User: The target is an ArsR family transcriptional regulator from Halobacteria.

Target sequence: MTDQGRKSSGEFESKVTDEDVLAVLEDAETPVLTAGLVAEELPVTSKAVYYRLRNLHDEGRVGQLEVGARAVVWWSTDESE

Starting antibody Fv, numbered sequentially along each chain, heavy (HC) and light (LC): VH: QVQLQQPGAEVVKPGASVRLSCKASGYDFTTYFFNWVKQRPGQGLEWIGNIFHYLGIINHNEKFKSKATLTADTSSSTAYMQLSSLTSDDSAVYYCARGNVRKEDSIYWGQGTTLTVSS VL: DVQMTQSPASLSVSVGETVTITCRASENIDEIDAWYQQKQGKSPQLLVYATSNLAAGVPSRFSGSGSGTQYSLKINSLQSEDFGSYYCQHSQNALWTFGSGTKLEIK

Folding the sequences together gives this model.
């Protein structure tokens, strides 16, 4: 029985959109998340999520804050429905 | 309504440890930074550290890294700070405060616990 | 680490005067997070957030301003209830730094 739930980086990453990332941030129980926590909700690696978040930040669609020396937290500034 | 409740006073002996509490209500305290601040009599405010429980983040002012241990109990909505190896220099008022990450987030303070370290 | 240098350390003034309290950051910052008033025996109370925004219920005689390394709290027409201590606060990477404080006393 093949494991259909295992991620394939090429296939899953090509299916994830900016709106999927924003939706995870907007639906979260906490006002902010790390890239790792976002990636737990999506079929992509946290590295791929991090680069999407950086691009969204450059576009002004997410906020970012470095916390101490170890973490970056993100939140949506986009009111998309 | 966001509220942070602290006991008014604690009296302890030198060399002991104490665990100060701060009970949060009106929000999910695990999803914001929860800060601790020291104020000795007649002196200014000194940041001790914070905890963001949901994200697993704990920060300390380096001065307090070996003195203070920060924890949280989600079942009681209570943040704790344990202070070890107490001396008279630890006699102070200790505040808890909900911190902000985003500019629009508000800051809320507890009323403080007066800790007296006395022989 | 950003250090906040607050001045003056104490000030003796009369009701009706205008006072200015300053905080200098050791390096350029985008803004300061808060100015607090603290009455004897009470917790700090927020006056101003994000450099210049008045907190709810704060009288308009209070104002905040600044940029870069220089930030100020101004109190116009000082009232008797304004005596106490004042602190600026900066948050960098969610780490807090307070100014050293200003004690405002009646002359």
């Amino acid at each position: 029985m093949t494991d259909q739930g295992r991620k394939s980086s090429g296939e899953f990453e090509s299916k994830v959109t900016d709106e999927d990332v924003l939706a995870v941030l907007e639906d979260a129980e906490t006002p902010v998340l790390t890239a790792g926590l976002v990636a737990e909700e999506l079929p992509v690696t946290s590295k791929a999520v991090y680069y999407r978040l950086r691009n969204l930040h450059d576009e002004g669609r997410v906020g970012q804050l470095e916390v101490g020396a170890r973490a970056v937290v993100w939140w949506s500034t986009d009111e998309s429905e | 309504q966001v509220q942070l409740q602290q006991p008014g006073a604690e009296v302890v002996k030198p060399g002991a440890s104490v665990r100060l509490s701060c009970k949060a209500s009106g929000y999910d305290f695990t999803t914001y930074f929860f800060n601790w601040v020291k104020q000795r009599p007649g002196q200014g405010l000194e940041w001790i550290g914070n905890i963001f429980h949901y994200l697993g983040i704990i920060n300390h002012n380096e001065k307090f890294k070996s003195k203070a241990t920060l924890t949280a109990d989600t079942s009681s909505s209570t943040a704790y700070m344990q202070l070890s190896s107490l001396t008279s220099d630890d006699s102070a008022v200790y505040y808890c405060a909900r911190g902000n990450v985003r500019k629009e987030d508000s800051i809320y303070w507890g009323q403080g616990t007066t800790l007296t370290v006395s022989s | 680490d950003v250090q906040m240098t607050q001045s003056p350390a104490s000030l003796s003034v009369s009701v009706g005067e205008t006072v200015t309290i300053t905080c200098r950051a050791s390096e350029n910052i985008d803004e300061i997070d808060a100015w607090y008033q603290q009455k004897q025996g009470k917790s700090p109370q927020l006056l101003v957030y994000a450099t210049s925004n008045l907190a709810a219920g704060v009288p308009s005689r209070f104002s905040g301003s600044g940029s870069g390394t220089q930030y100020s709290l101004k109190i116009n027409s000082l009232q008797s209830e304004d005596f106490g201590s004042y602190y600026c606060q900066h948050s960098q990477n969610a780490l807090w730094t307070f100014g050293s404080g200003t004690k405002l006393e009646i002359k």

Expert: All structures and binding outcomes here are computed predictions, not assay results.

User: Does HC F34W weaken or strengthen the binder's grip on the target?

Expert: Neither; the predicted grip is essentially unchanged. HC Phe34, in CDR-H1, has no lasting contact with the target, and the larger tryptophan finds none either. The starting sequence remains the working design.

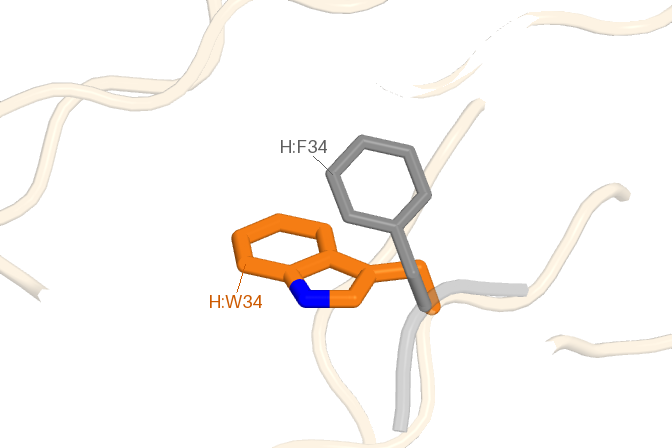
HC F34W, with the old side chain gray and the new one orange; target residues, blue in close-ups, are too distant to appear here. Here and below, any dashes link polar atoms that lie close in one sampled model; only those that persist from model to model count as bonds in the text.

User: Do HC Y54F and G99Q compromise recognition of the target?

Expert: No, predicted recognition is unaffected. In CDR-H2, Tyr54 rests against target Thr30 and Leu37, while phenylalanine here keeps only Thr30. HC position 99 makes no stable contact either way. HC Arg102 gains a hydrogen bond to the backbone of target Pro31, but with no net benefit, neither mutation is kept.

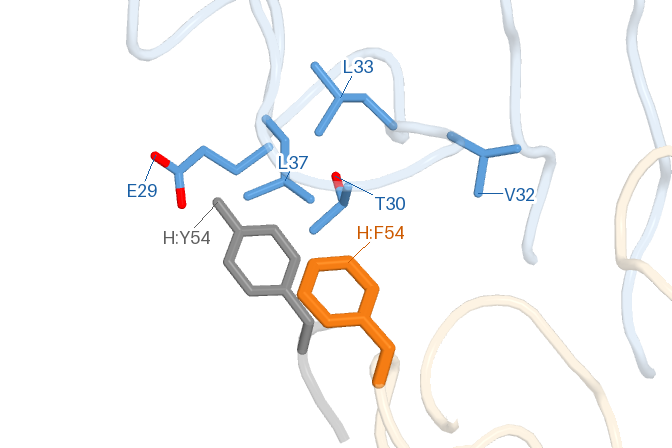
HC Y54F near target Thr30, Val32 and Leu37.

User: Rate HC R102H as a modification to binding.

Expert: Harmful, the predictions suggest. Arg102, in CDR-H3, lies against target Val32 and Trp75, and with histidine the binder cannot be placed reliably. The short ring probably lacks the reach that lets arginine lie along these nonpolar side chains. Arginine stays.

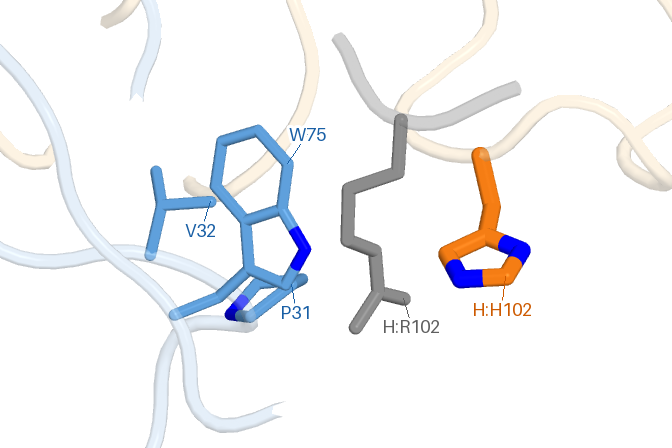
HC R102H overlaid on the working design's pose, with target Pro31, Val32 and Trp75.

User: Characterise the binding outcome of HC N59G together with R102H.

Expert: Impaired binding is predicted. HC Asn59 only grazes target Val67 and Gly68, and removing its side chain does not rescue the histidine variant, whose binding position is again uncertain. The glycine's own effect cannot be separated out. Both are dropped.

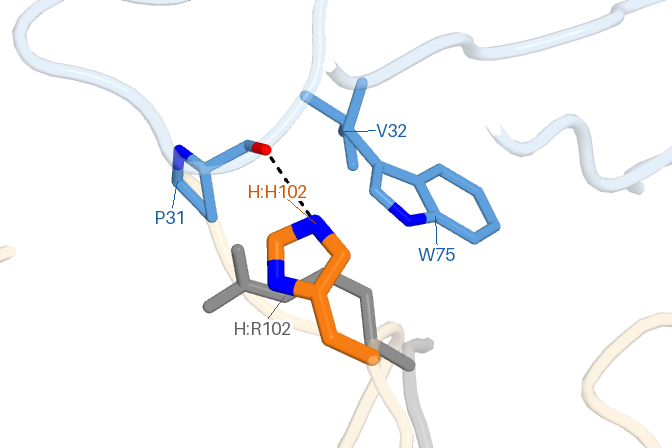
HC R102H beside target Pro31, Val32 and Trp75.

User: In which direction do HC F52A, HC Y54T and LC N93P shift affinity?

Expert: Downward; predicted affinity drops. HC Phe52 normally meets target Val32, and HC Tyr54 meets target Thr30 and Leu37. LC Asn93, in CDR-L3, touches target Glu66 and Val67 and forms a backbone hydrogen bond with Gly68. The variant has no dependable binding arrangement. Losing the aromatic rings could be responsible, as could proline's rigid backbone, which cannot donate a hydrogen bond. None is kept.

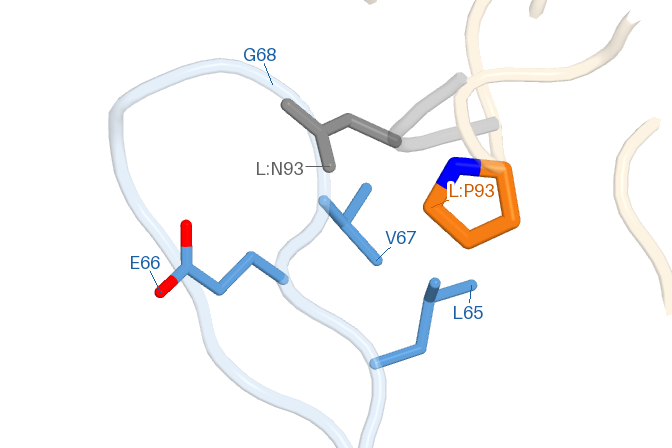
LC N93P overlaid on the working design's pose, with target Leu65 through Gly68.

User: Do HC F33L, Y54F and I57V tend to improve or spoil binding?

Expert: They are predicted to improve it. HC Leu33 keeps the contact with target Val67, and HC Phe54 keeps target Thr30 and Leu37 without a hydroxyl. HC Ile57 presses on target Val67, whereas the shorter valine only brushes it, Gly68 and Ala71. HC Phe52 now reaches target Val67, while LC Asn93 loses its bond to target Gly68. Smaller neighbours may let the ring settle closer, though no single mutation can be credited. This becomes the working design.

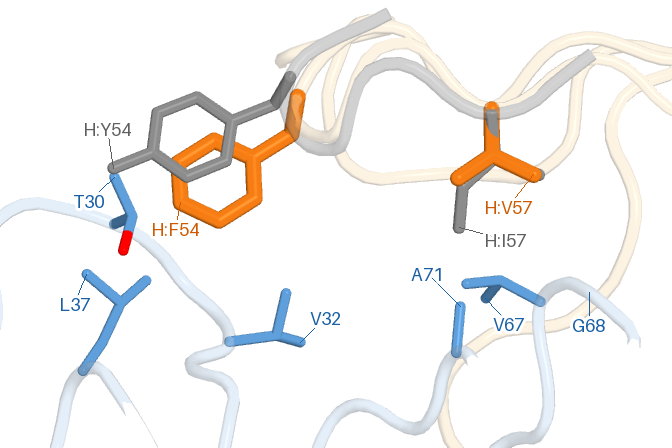
HC Y54F and I57V, with the previous binder overlaid on the new pose, near target Thr30, Leu37, Val67 and Ala71.

User: Do HC T31V and R102A weaken or strengthen the grip?

Expert: They weaken the modelled grip. HC Thr31 touches target Pro31, and valine adds Val32. Alanine at HC 102 still meets target Trp75, but gives up the packing and backbone hydrogen bond that arginine now makes with target Pro31. That loss plausibly outweighs the added contact. Neither is adopted.

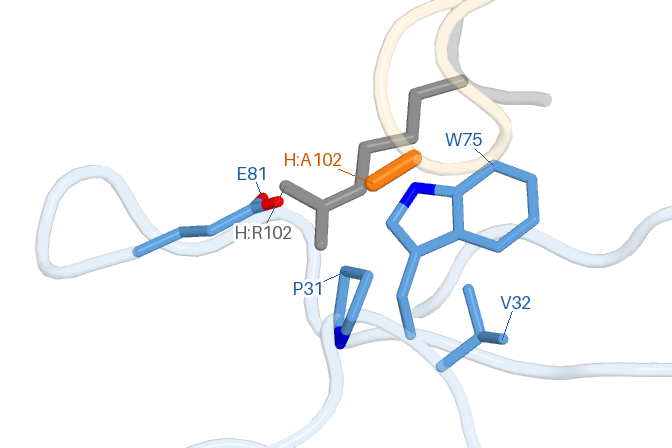
HC R102A with target Pro31, Val32, Trp75 and Glu81.

User: Do HC F54L and R102L compromise recognition?

Expert: Yes, recognition is expected to suffer. HC Leu54 loses the ring's contacts with target Thr30 and Leu37 and merely skims Val32. HC Leu102 still sits against target Pro31 and Trp75, but its side chain cannot supply arginine's hydrogen bond. Either loss could matter, and the working design stands.

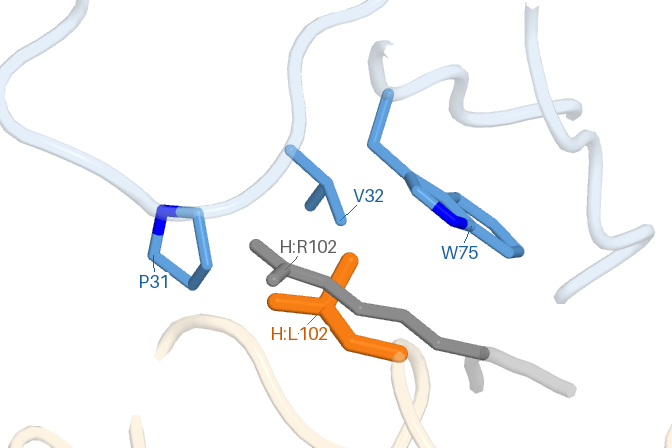
HC R102L with target Pro31, Val32 and Trp75.

User: How would you rate HC L33K?

Expert: Very harmful, by prediction. HC Leu33 nestles against target Val67, and with lysine no convincing complex emerges. Phenylalanine and leucine are both accommodated here, so the likely problem is burying a charge against a nonpolar side chain. Leucine stays.

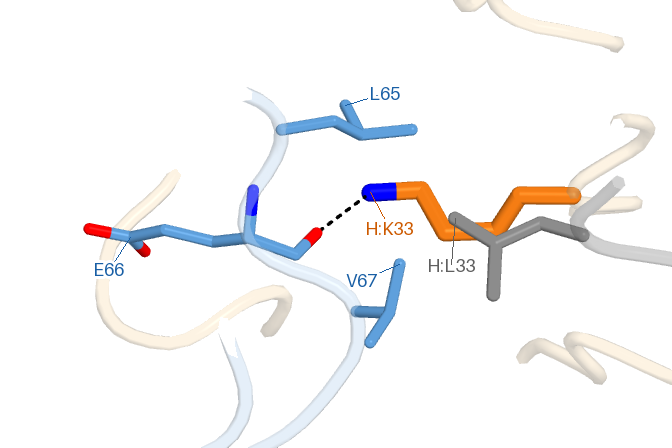
HC L33K beside target Leu65, Glu66 and Val67.

User: Characterise the outcome of HC N59V, V101I and R102V.

Expert: Severely impaired binding is predicted. In the working design, HC Asn59 and Arg102 hydrogen-bond to the target backbone at Val67 and Pro31 respectively, while HC Val101 fits against target Val32, Leu65 and Trp75. Valine side chains cannot form those bonds, and isoleucine adds bulk. The variant's placement is too uncertain to show which matters most. All are discarded.

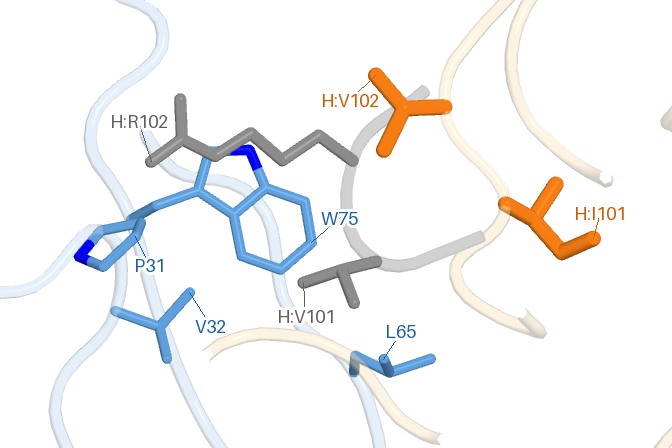
HC V101I and R102V overlaid on the working design's pose, with target Pro31, Val32, Leu65 and Trp75.

User: Which way do HC D28A and F54L move affinity?

Expert: Downward; computed affinity falls. HC position 28 has no persistent contact before or after, and HC Leu54 here retains target Thr30 and Leu37, so the contacts do not explain the drop. Both designs with F54L fare worse, hinting that a flat ring fits better, but neither isolates it. The working design is unchanged.

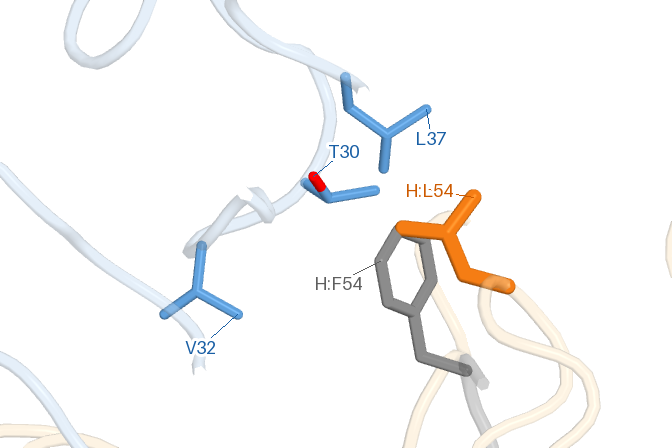
HC F54L with target Thr30, Val32 and Leu37.

User: Do HC F34W and LC N93G improve or spoil binding?

Expert: They improve it in the predictions. HC position 34 still has no stable target contact. LC Asn93 by now only skims target Glu66, Gly68 and Ala69, and glycine lightly brushes Leu65 and Glu66. HC Arg102 even loses its packing against target Pro31, so the contacts offer no clear reason. Since F34W alone is neutral in the starting design, glycine's flexibility may be easing CDR-L3, but the background differs. Both join the working design.

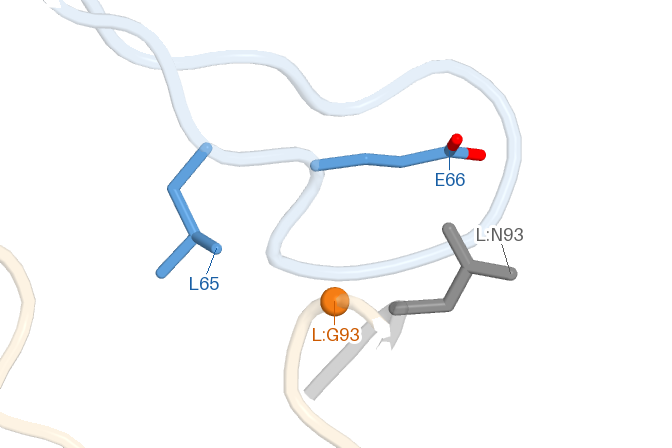
LC N93G, with the previous binder overlaid on the new pose, beside target Leu65 and Glu66.

User: Do HC F52P and LC A94L weaken or strengthen the grip?

Expert: They greatly weaken the predicted grip. HC Phe52 covers target Val67 and Val73, whereas proline holds no contact. LC Ala94 sits against target Val67, but leucine meets Val32 instead, with the binder docked differently. Removing a ring and enlarging a small residue probably disrupts the fit around target Val67. Neither is kept.

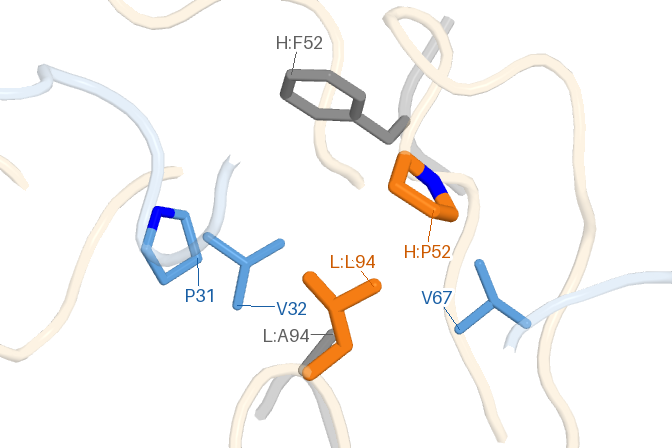
LC A94L and HC F52P, with the previous binder overlaid on the new pose, near target Pro31, Val32 and Val67.

User: Do HC F52W and R102H compromise recognition?

Expert: Yes, modelled recognition is badly compromised. The mutations alter the ring against target Val67 and Val73 and the arginine against target Trp75, leaving no trustworthy bound structure. R102H is already unfavorable alone; tryptophan may add crowding, but that is unproven. Both are dropped.

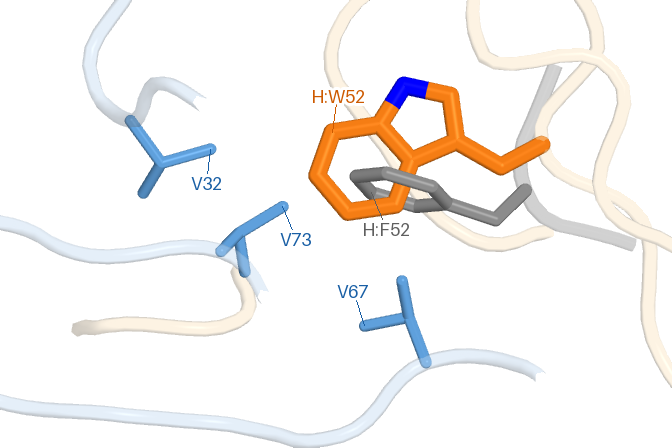
HC F52W with target Val32, Val67 and Val73.

User: Rate HC V101I, HC R102L and LC G93N together.

Expert: Very harmful, according to the predictions. HC Ile101 keeps target Leu65, HC Leu102 keeps target Trp75 and adds Val32, and the restored LC Asn93 leans on target Glu66. HC Phe54, meanwhile, trades target Leu37 for Val32. That shift, the missing arginine or the loss of glycine could each contribute; the new contacts evidently do not compensate. The working design stands.

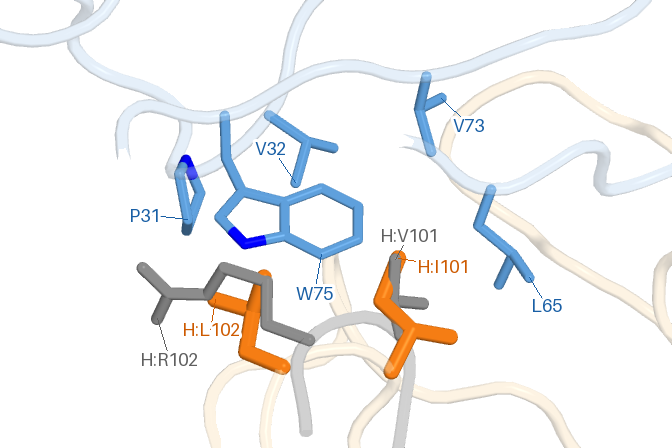
HC V101I and R102L with target Val32, Leu65 and Trp75.

User: Characterise the binding outcome of HC E104P.

Expert: Improved binding is predicted. Neither glutamate nor proline at this CDR-H3 position holds a target contact, but the neighbours gain. HC Val101 reaches target Trp75, and HC Arg102 recovers its packing and backbone hydrogen bond with target Pro31. Proline may steady the loop in a suitable shape, and removing a negative charge may also help against this acidic target. The mutation is kept.

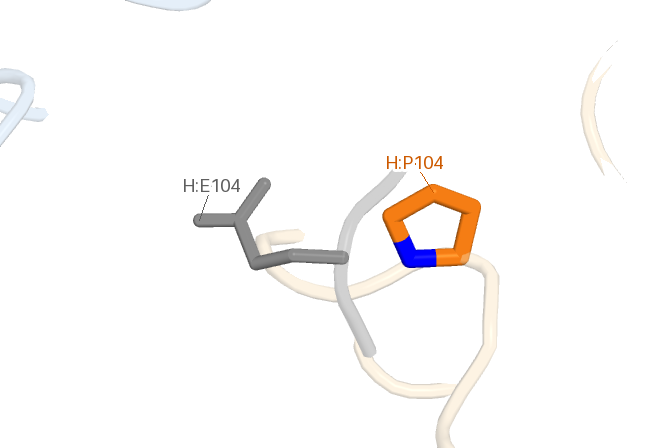
HC E104P, with the previous binder overlaid on the new pose and no target residue near enough to draw.

User: Which design is best overall?

Expert: The one carrying HC F33L, F34W, Y54F, I57V and E104P with LC N93G. It is predicted to bind far better than the start, with a confidently modelled interface.

Its sequence: VH: QVQLQQPGAEVVKPGASVRLSCKASGYDFTTYLWNWVKQRPGQGLEWIGNIFHFLGVINHNEKFKSKATLTADTSSSTAYMQLSSLTSDDSAVYYCARGNVRKPDSIYWGQGTTLTVSS VL: DVQMTQSPASLSVSVGETVTITCRASENIDEIDAWYQQKQGKSPQLLVYATSNLAAGVPSRFSGSGSGTQYSLKINSLQSEDFGSYYCQHSQGALWTFGSGTKLEIK

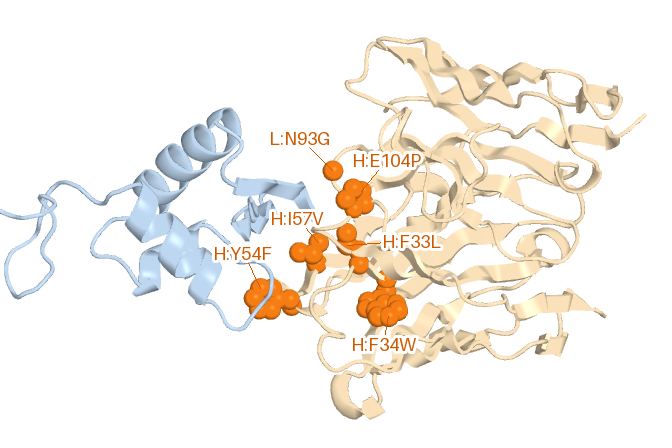
The final complex, with the target pale blue, the binder pale orange and the side chains that differ from the start as orange spheres.

User: What does this target want from a binder?

Expert: The predictions favor nonpolar packing supported by hydrogen bonds to the target backbone. In CDR-H2, that means aromatic rings: Phe52 over target Val67 and Val73, and Phe54 against target Thr30 and Leu37. In CDR-H3, compact Val101 meets target Leu65 and Trp75. HC Arg102 supplies both reach and a polar tip, lying along target Pro31, Val32 and Trp75 while bonding to the backbone of Pro31 and Ser76.

Along the target strand, HC Asn59 bonds to the backbone of target Val67, and small LC Ala94 touches that valine while pairing backbones with target Glu66. HC Thr31 and Leu55 add contacts with target Pro31 and Thr34 respectively. Loop shape also seems to count, favoring proline at HC 104 and possibly glycine at LC 93.

The predictions argue against lysine at HC 33 and against replacing HC Arg102: every design without it fares worse, though only histidine is tried alone. Replacing HC Phe52 or removing the ring at HC 54 also looks unfavorable, on evidence from combined mutations only.